# Reshaping a two-helix minibinder against a GntR regulator

The target is a DNA-binding transcriptional regulator of the GntR family, from Actinomycetes, and the binder is a 70-residue miniprotein. Every structure and every shift in binding described here comes from computation, with no measurement to confirm it.

Target sequence: MAGRRRIDPPSLVQLAAQELRRMILAGELAPGERLIEERLTEELGISRPPLREAMRTLQHEGLVEITPRRGASVTRLADSDVVEILTLRSALERLAVEMGIPVTDPARLARCRSALAEMERCAERADRAQLVERGYEFHRAIVGLADHRRLEGIYDSLHQQLLWCMAMNLHTREHYYEDLATHVARHRDLLDLIEAGDPGAVLDALANHGERSFTHGFQQPQQEPATATGTAATDTTATTAPDAPDAVSR

Starting design: GSSEILLEGEKKFKKKLEKKLKFYQKALEDVKNSGDEDSEEEIEELEEIIQFYKNFIEIIDEQIEKLENQ

Predicted starting complex, target first:
């Protein structure tokens, strides 16, 4: 009698995890924000046990941290972690473009087109959580152009970290002051270049892709007075609080 | 049309973010007024959360303005 049905309805734990993930990716829960069980049980209409299991699911995905001192909170990535994740993504995508463009299998282009069409639909209804998910799938489809299983596997291992970084990029002003339609248009331009079949043009566009540009403005998190130019053992003794001018860093 | 639905949705979302911002601004004020000398880490965390919501609201405001001018 085993295996008679493969599409069960989502459990209460699964539904809670999906909604929490949506809230994080949409920016309704900020990085570092504590996940207050009393408020979330009321908001989600569930009891504490399934909520706690949902939070453990998100902890395993890297979206939630659970510590004894503070309980559960939305993951915060240091600026250096974000740089590492995004530079790794860039390297993997560049390799995929070098190997896969010009594209010879129309099914691979079709996956890129389908992901972009979904991004357009998400932007039209301001569905930010899904726009992050569909944006990931667009970049994943670019990686798929290489038809390189080990490359795809490594890229897939970054899935949740990339979703997190992409959500942060979509929700902040640093170097990415654009509305949803403009965000999607930049992806449409990239697809047009992929279809044109010039890997050099695609590589140039990837280097200037908006998600990459916020790494140019990273600064130390604190700015200590730098009046003492003596023997400071580290170069991190002074940080400048970033203002709008970080957009000029090159 | 769909543009009007999008505008209404963005305004509702902005209100949700503003409630979050107000909540954390009050929390920061309360921590600062408590006089607890060990609160510097909590103050920094609250300030980061506040800045996140301020930045996000600005982005939403820009999108609302564009939709209203269409």

The starting design lays two helices across a site made largely of loops and helices. The binder's first helix runs from target residues E124 to R128 over to the loop bearing target E28 and E33. Its second helix sets aromatic side chains against target A26 to P31 and H171, with charged residues reaching target R70, R76 and D179. Each trial makes one or two changes to the best design so far.

## F23->Q + Q63->M

Binder F23 only grazes target R39, while binder Q63 hydrogen-bonds to target R128 and rests against L180. Should we expect F23->Q + Q63->M to be a downgrade?

Yes, it is a predicted downgrade, and the starting design stays. The variant has no dependable placement on the target. Methionine cannot replace glutamine's hydrogen bond, but either change could be responsible.

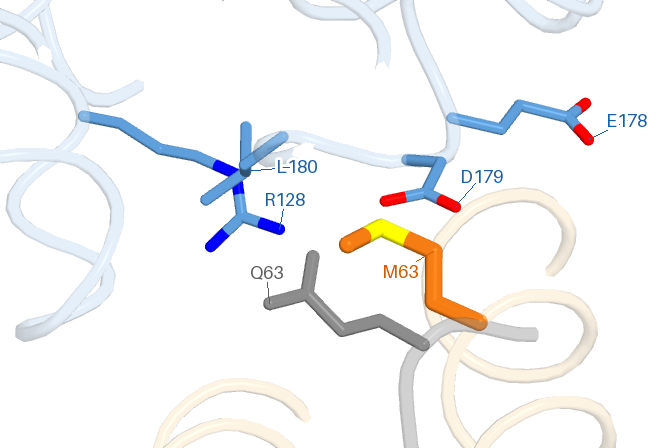
Q63->M near target R128, D179 and L180, with the old side chain in gray, the new one in orange and target residues in blue. Dashes in these pictures mark polar contacts in a single prediction; the discussion ignores those that don't recur across predictions.

## I49->Q + F52->K

Binder I49 leans on target E33, and binder F52 lies against target G27, A30, P31 and H171. Does I49->Q + F52->K weaken or strengthen predicted binding?

It weakens it greatly, leaving the binder's position uncertain. Two polar side chains replace hydrophobic ones, which probably spoils the packing against the target loop.

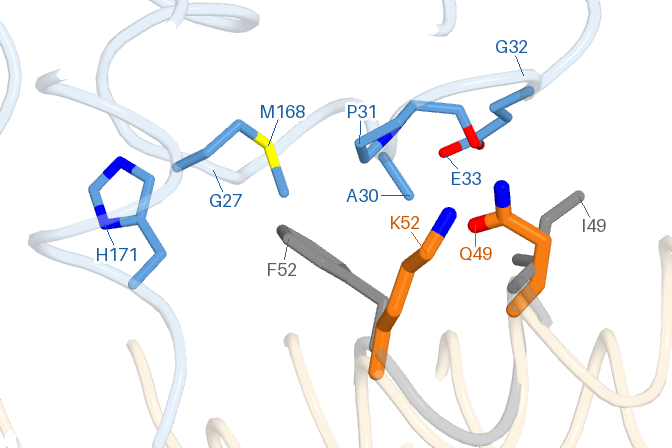
I49->Q + F52->K laid onto the earlier design's pose, near target G27, A30, P31, E33 and H171.

## F52->L

Now only the binder's ring against target G27, A30, P31 and H171 is replaced. So, F52->L: good idea or bad idea for binding?

Bad idea: predicted affinity drops steeply, and again no reliable pose emerges. Leucine is hydrophobic too, so that property alone seems insufficient. Small residues such as glycine and alanine leave an open surface that a broad, flat ring probably covers better.

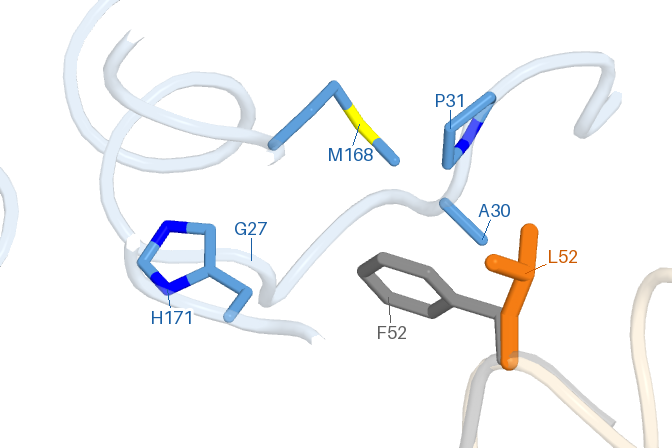
F52->L laid onto the earlier design's pose, near target G27, A30, P31 and H171.

## E10->S

Binder E10 forms a salt bridge with target R128 and touches A126. Can E10->S be regarded as beneficial for engaging the target?

No, it is predicted to be highly detrimental, and the model cannot settle on a pose. Serine has neither the charge nor the reach of glutamate, suggesting that the salt bridge helps anchor the first helix.

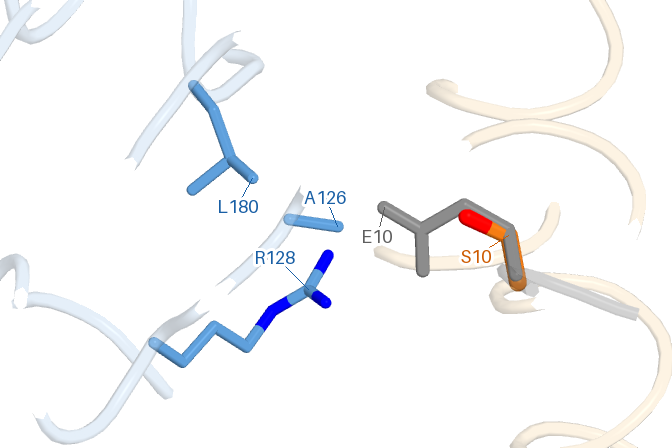
E10->S laid onto the earlier design's pose, near target A126, R128 and L180.

## Y53->F

Binder Y53 sits against target A30 and hydrogen-bonds to E33 and to the backbone of E28 and A30. Is Y53->F affinity-enhancing, affinity-reducing or affinity-neutral?

The prediction is strongly affinity-enhancing, and this becomes the best design so far. F53 gives up the hydrogen bonds and nestles against target E28 and A30. Burying a hydroxyl means stripping away its water, and these bonds may not have repaid that cost.

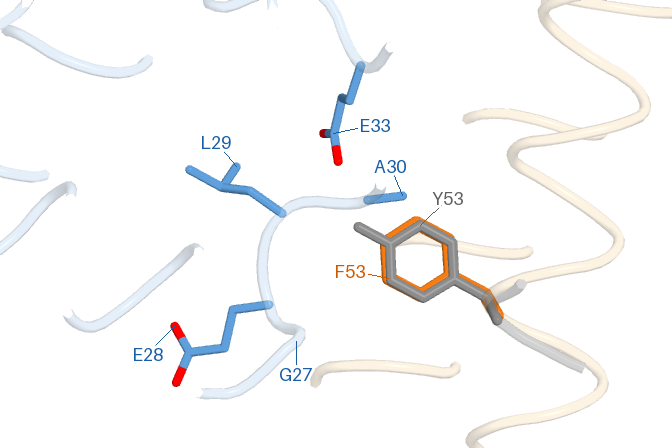
Y53->F beside target E28, A30 and E33.

## I5->E

Binder I5, near the start of the first helix, has no lasting contact with the target. Would the I5->E variant bind more weakly or more strongly?

Probably neither: the predictions are roughly equal, so I5 stays. E5 also keeps clear of the target, which may explain the indifference, although binder N55 picks up a contact with target H175.

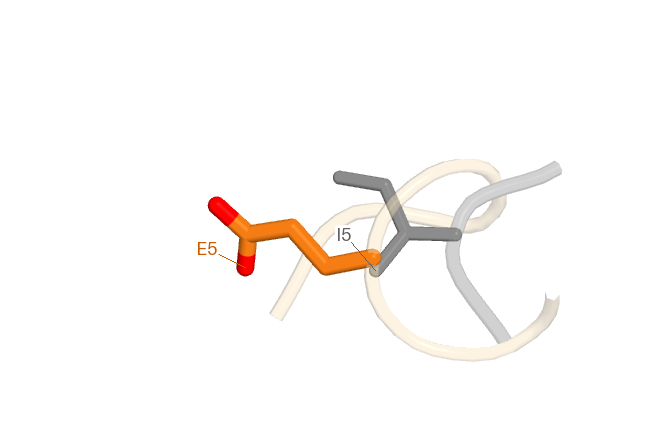
I5->E, with no target residue close enough to draw.

## F13->L

Binder F13 rests on target E28. Should F13->L count as a step down from the best design so far?

No, it is a predicted upgrade, and L13 is carried forward alongside F53. Leucine still touches target E28. Binder F53 gains contact with target E33 and binder N55 with target H175, while binder K16 stops pressing against E28. The smaller side chain may let the helices seat more comfortably.

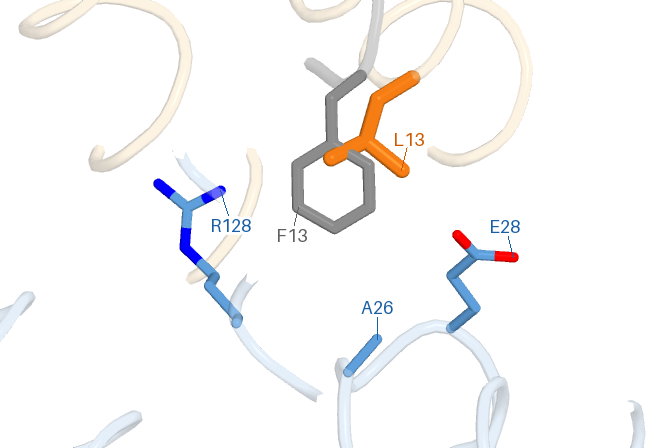
F13->L near target A26, E28 and R128.

## Q63->P

In the best design so far, binder Q63 no longer holds a steady target contact. Does Q63->P weaken or strengthen binding?

It weakens binding in the model, and Q63 stays. P63 meets target Y177 and D179, but the whole pose shifts. Binder L13 and K16 gain packing, while L6, F53 and N55 lose contacts with target R125, E33 and H175, respectively. Proline lacks the backbone NH that a helix relies on, so it may distort the second helix.

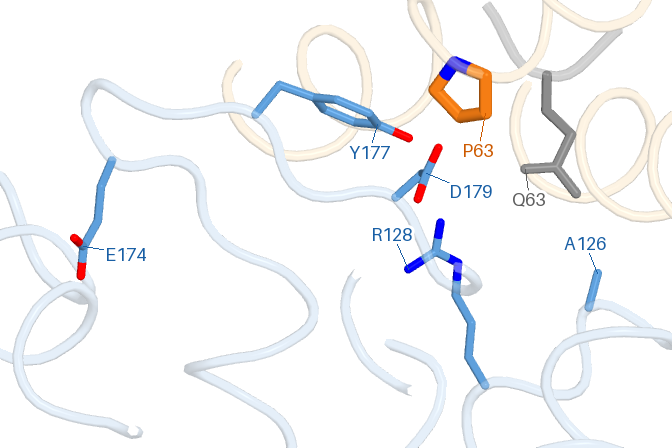
Q63->P near target R128, Y177 and D179.

## F56->H

Binder F56 is surrounded by target A26, G27, R128 and H171. Is F56->H a good idea or a bad one?

Neither, really. Predicted binding holds steady, and F56 is kept. Histidine stays against target G27 and H171 and hydrogen-bonds to the G27 backbone, but loses A26 and R128. The new bond plausibly offsets the smaller ring's reduced packing.

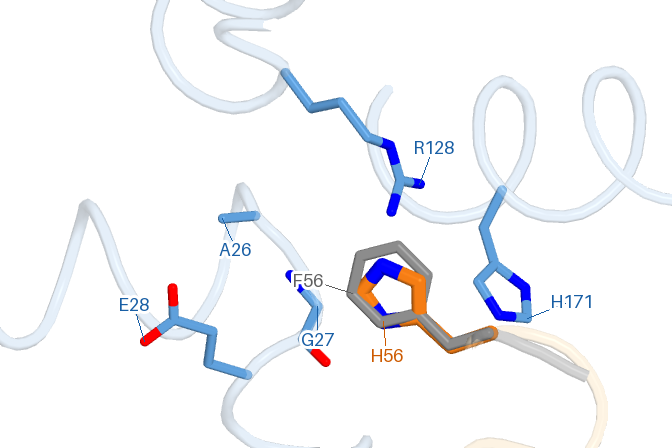
F56->H among target A26, G27, R128 and H171.

## I60->V

Binder I60 just brushes target R128. Can we call I60->V beneficial?

No, it is predicted to be inconsequential, and I60 remains. The shorter valine has no regular contact with the target, and there was apparently little to lose.

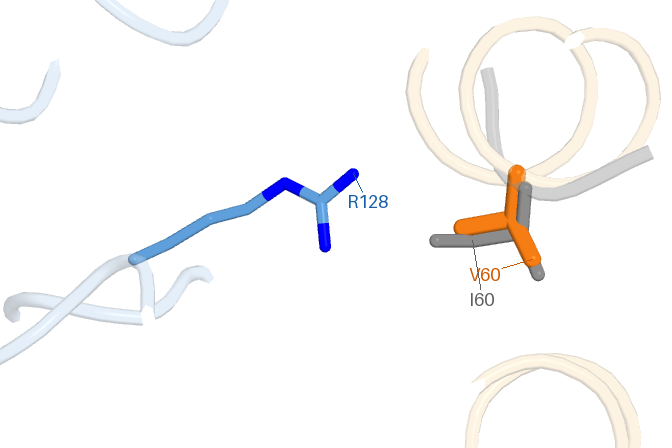
I60->V near target R128.

## E58->D + Q63->R

Binder E58 lies against target H175, while binder Q63 has no consistent partner. Does E58->D + Q63->R belong with the affinity-enhancing, affinity-reducing or affinity-neutral changes?

It is computed to be affinity-reducing and is dropped. D58 hardly reaches target H175. R63 makes a salt bridge with target E174 and a hydrogen bond to H171, but brings its positive charge up against R128. The second helix gains contacts with target G217 and F218, while binder L6, F52 and N55 each lose one elsewhere. Repulsion, shorter reach or both could outweigh the gains.

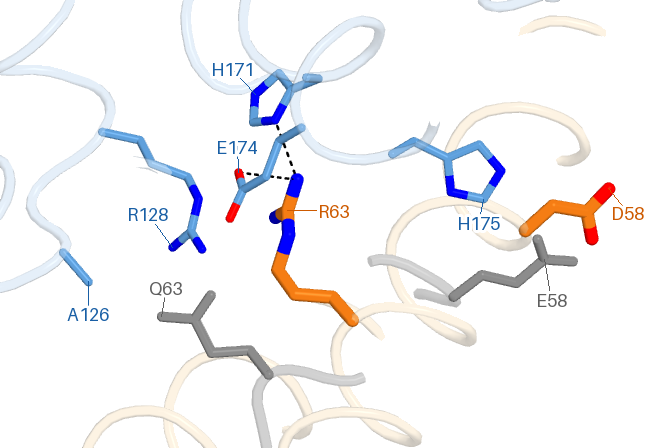
E58->D + Q63->R near target R128, H171, E174 and H175.

## E58->K

This trial reverses the charge of binder E58, the neighbor of target H175. Would E58->K bind more weakly or more strongly?

More weakly, the prediction says, so E58 stays. K58 finds no steady partner, binder N55 loses target H175, and binder F53 loses target E33. New contacts from binder L6 and E10 evidently do not compensate. Both variants with a change at position 58 loosen the hold on H175, suggesting that glutamate suits this edge.

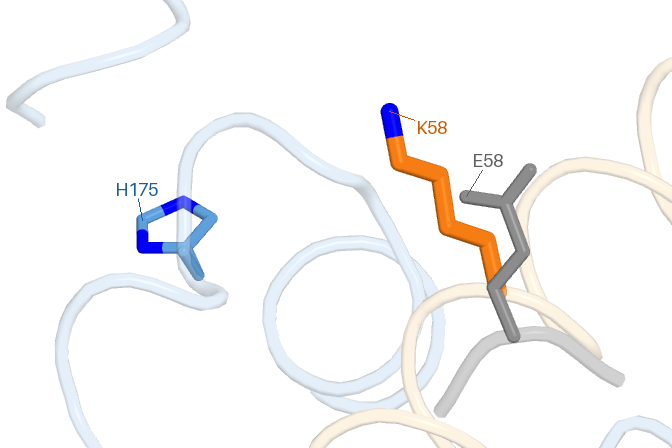
E58->K near target H175.

## E10->R + E48->G

Binder E10 and E48 form salt bridges with target R128 and R76, respectively. Is E10->R + E48->G a downgrade?

Yes, a large predicted downgrade. R10 puts positive charge beside target R128, and G48 loses touch with the target, though binder Q63 gains a hydrogen bond to target E174. Glycine also tends to destabilize helices. The earlier E10->S result casts suspicion on position 10, but this trial cannot divide the blame.

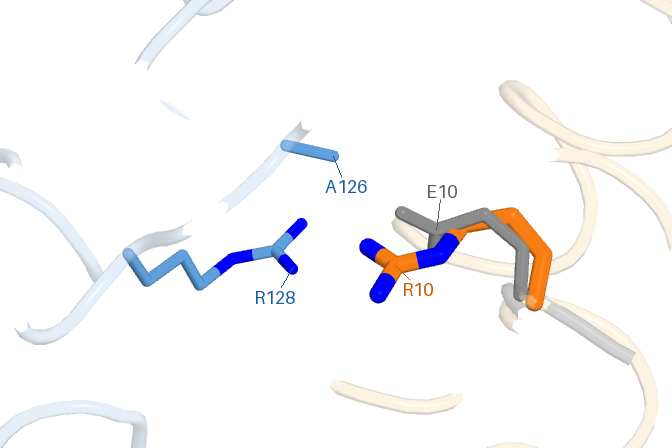
E10->R near target A126 and R128.

## E10->N

Here a neutral amide replaces binder E10, the salt-bridge partner of target R128. Does E10->N weaken or strengthen binding?

It sharply weakens predicted binding. N10 does hydrogen-bond to target R128, and binder L13 now touches that arginine too, while binder F53 loses target E33. A shorter, uncharged partner seems a poor substitute for glutamate.

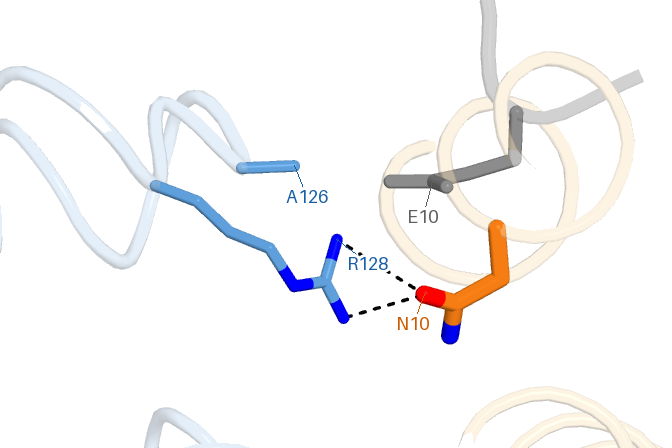
E10->N near target A126 and R128.

## I5->E + G9->N

Neither I5 nor G9 of the binder keeps contact with the target. How about I5->E + G9->N: good idea or bad?

Good idea: predicted affinity rises, and both changes join the best design so far. Neither new residue engages the target, so contacts do not explain the gain. Replacing a flexible glycine may steady the first helix. I5->E alone was neutral in an earlier background, which hints at G9->N, but that change is never tested alone.

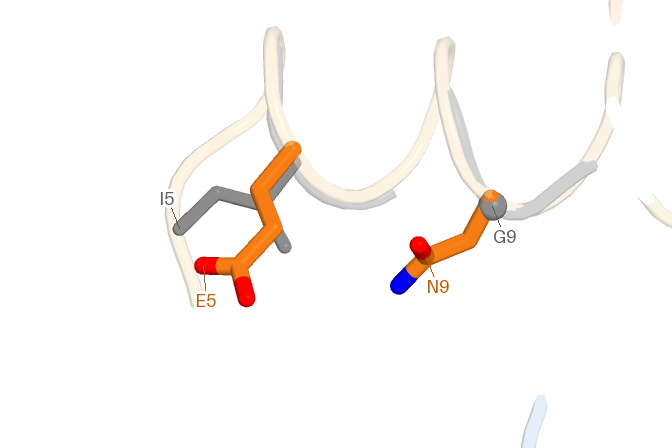
I5->E + G9->N, with no target residue close enough to draw.

## E48->Q + F56->V

Binder E48 pairs with the charge of target R76, and binder F56 contacts target A26, G27, R128 and H171. Does E48->Q + F56->V benefit engagement?

No, it is predicted to be detrimental and is left behind. Q48 still touches and hydrogen-bonds to target R76, but V56 only skims G27. Binder L6, F52 and F53 gain contacts, while binder F23 loses target I36. The missing charge, the missing ring or both could account for the decline.

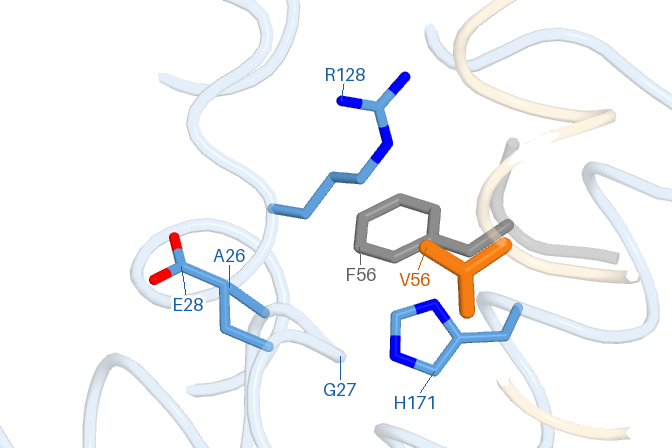
F56->V near target A26, G27, R128 and H171.

## E10->D + K20->E

Binder E10 pairs with target R128. Binder K20 forms a salt bridge with target E33 and hydrogen-bonds to the E28 backbone. Is E10->D + K20->E affinity-enhancing, affinity-reducing or affinity-neutral?

It is severely affinity-reducing in the prediction, with no trustworthy pose. Aspartate keeps the charge but may fall short of R128, and glutamate at position 20 would face an acidic loop. Their effects cannot be separated here.

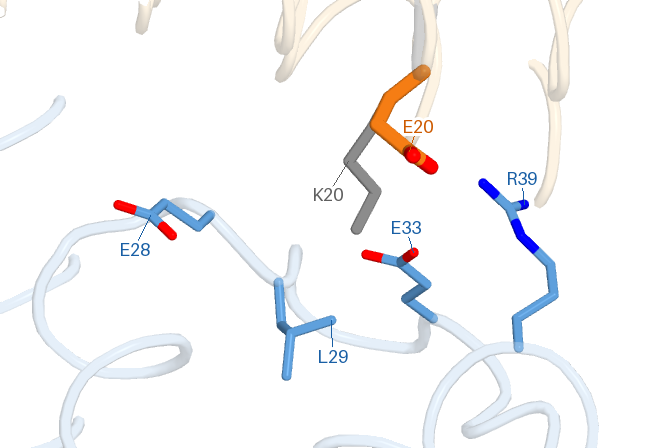
K20->E laid onto the earlier design's pose, near target E28, E33 and R39.

## The design with I5->E + G9->N + F13->L + Y53->F

The best design overall carries these four changes. It is predicted to bind far better than the starting design, and its interface is modelled with confidence.

Final design: GSSEELLENEKKLKKKLEKKLKFYQKALEDVKNSGDEDSEEEIEELEEIIQFFKNFIEIIDEQIEKLENQ

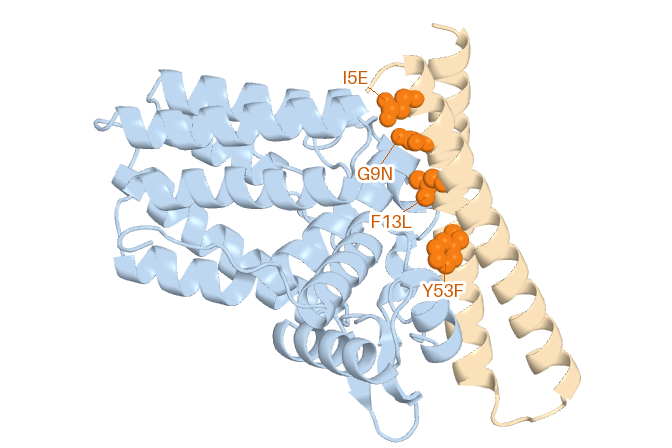
The whole final complex, with the target in pale blue, the binder in pale orange and side chains that differ from the start as orange spheres.

## What this target wants from a binder

The predictions favor an aromatic center over target A26 to P31 and H171. Binder position 52 does best with phenylalanine, and position 53 prefers phenylalanine to tyrosine. Position 56 accepts phenylalanine or histidine, while valine fares worse in a paired change. Nearby, position 13 prefers leucine to phenylalanine.

Around that center, they favor complementary charges. The clearest case is binder E10 facing target R128, since every variant that replaces it does far worse. Binder E58 is worth keeping beside target H175. The final model also pairs binder K16 and K20 with target E28 and E33, and binder E45, E48 and K66 with target R70, R76 and D179, though none of these is tested alone.

The predictions argue against losing the ring at binder position 52, putting lysine at 58 or proline at 63, and probably against bringing positive charge near target R128. Binder positions 5 and 60 tolerate the changes tried, and the gain from E5 with N9 suggests that residues outside the interface deserve attention too.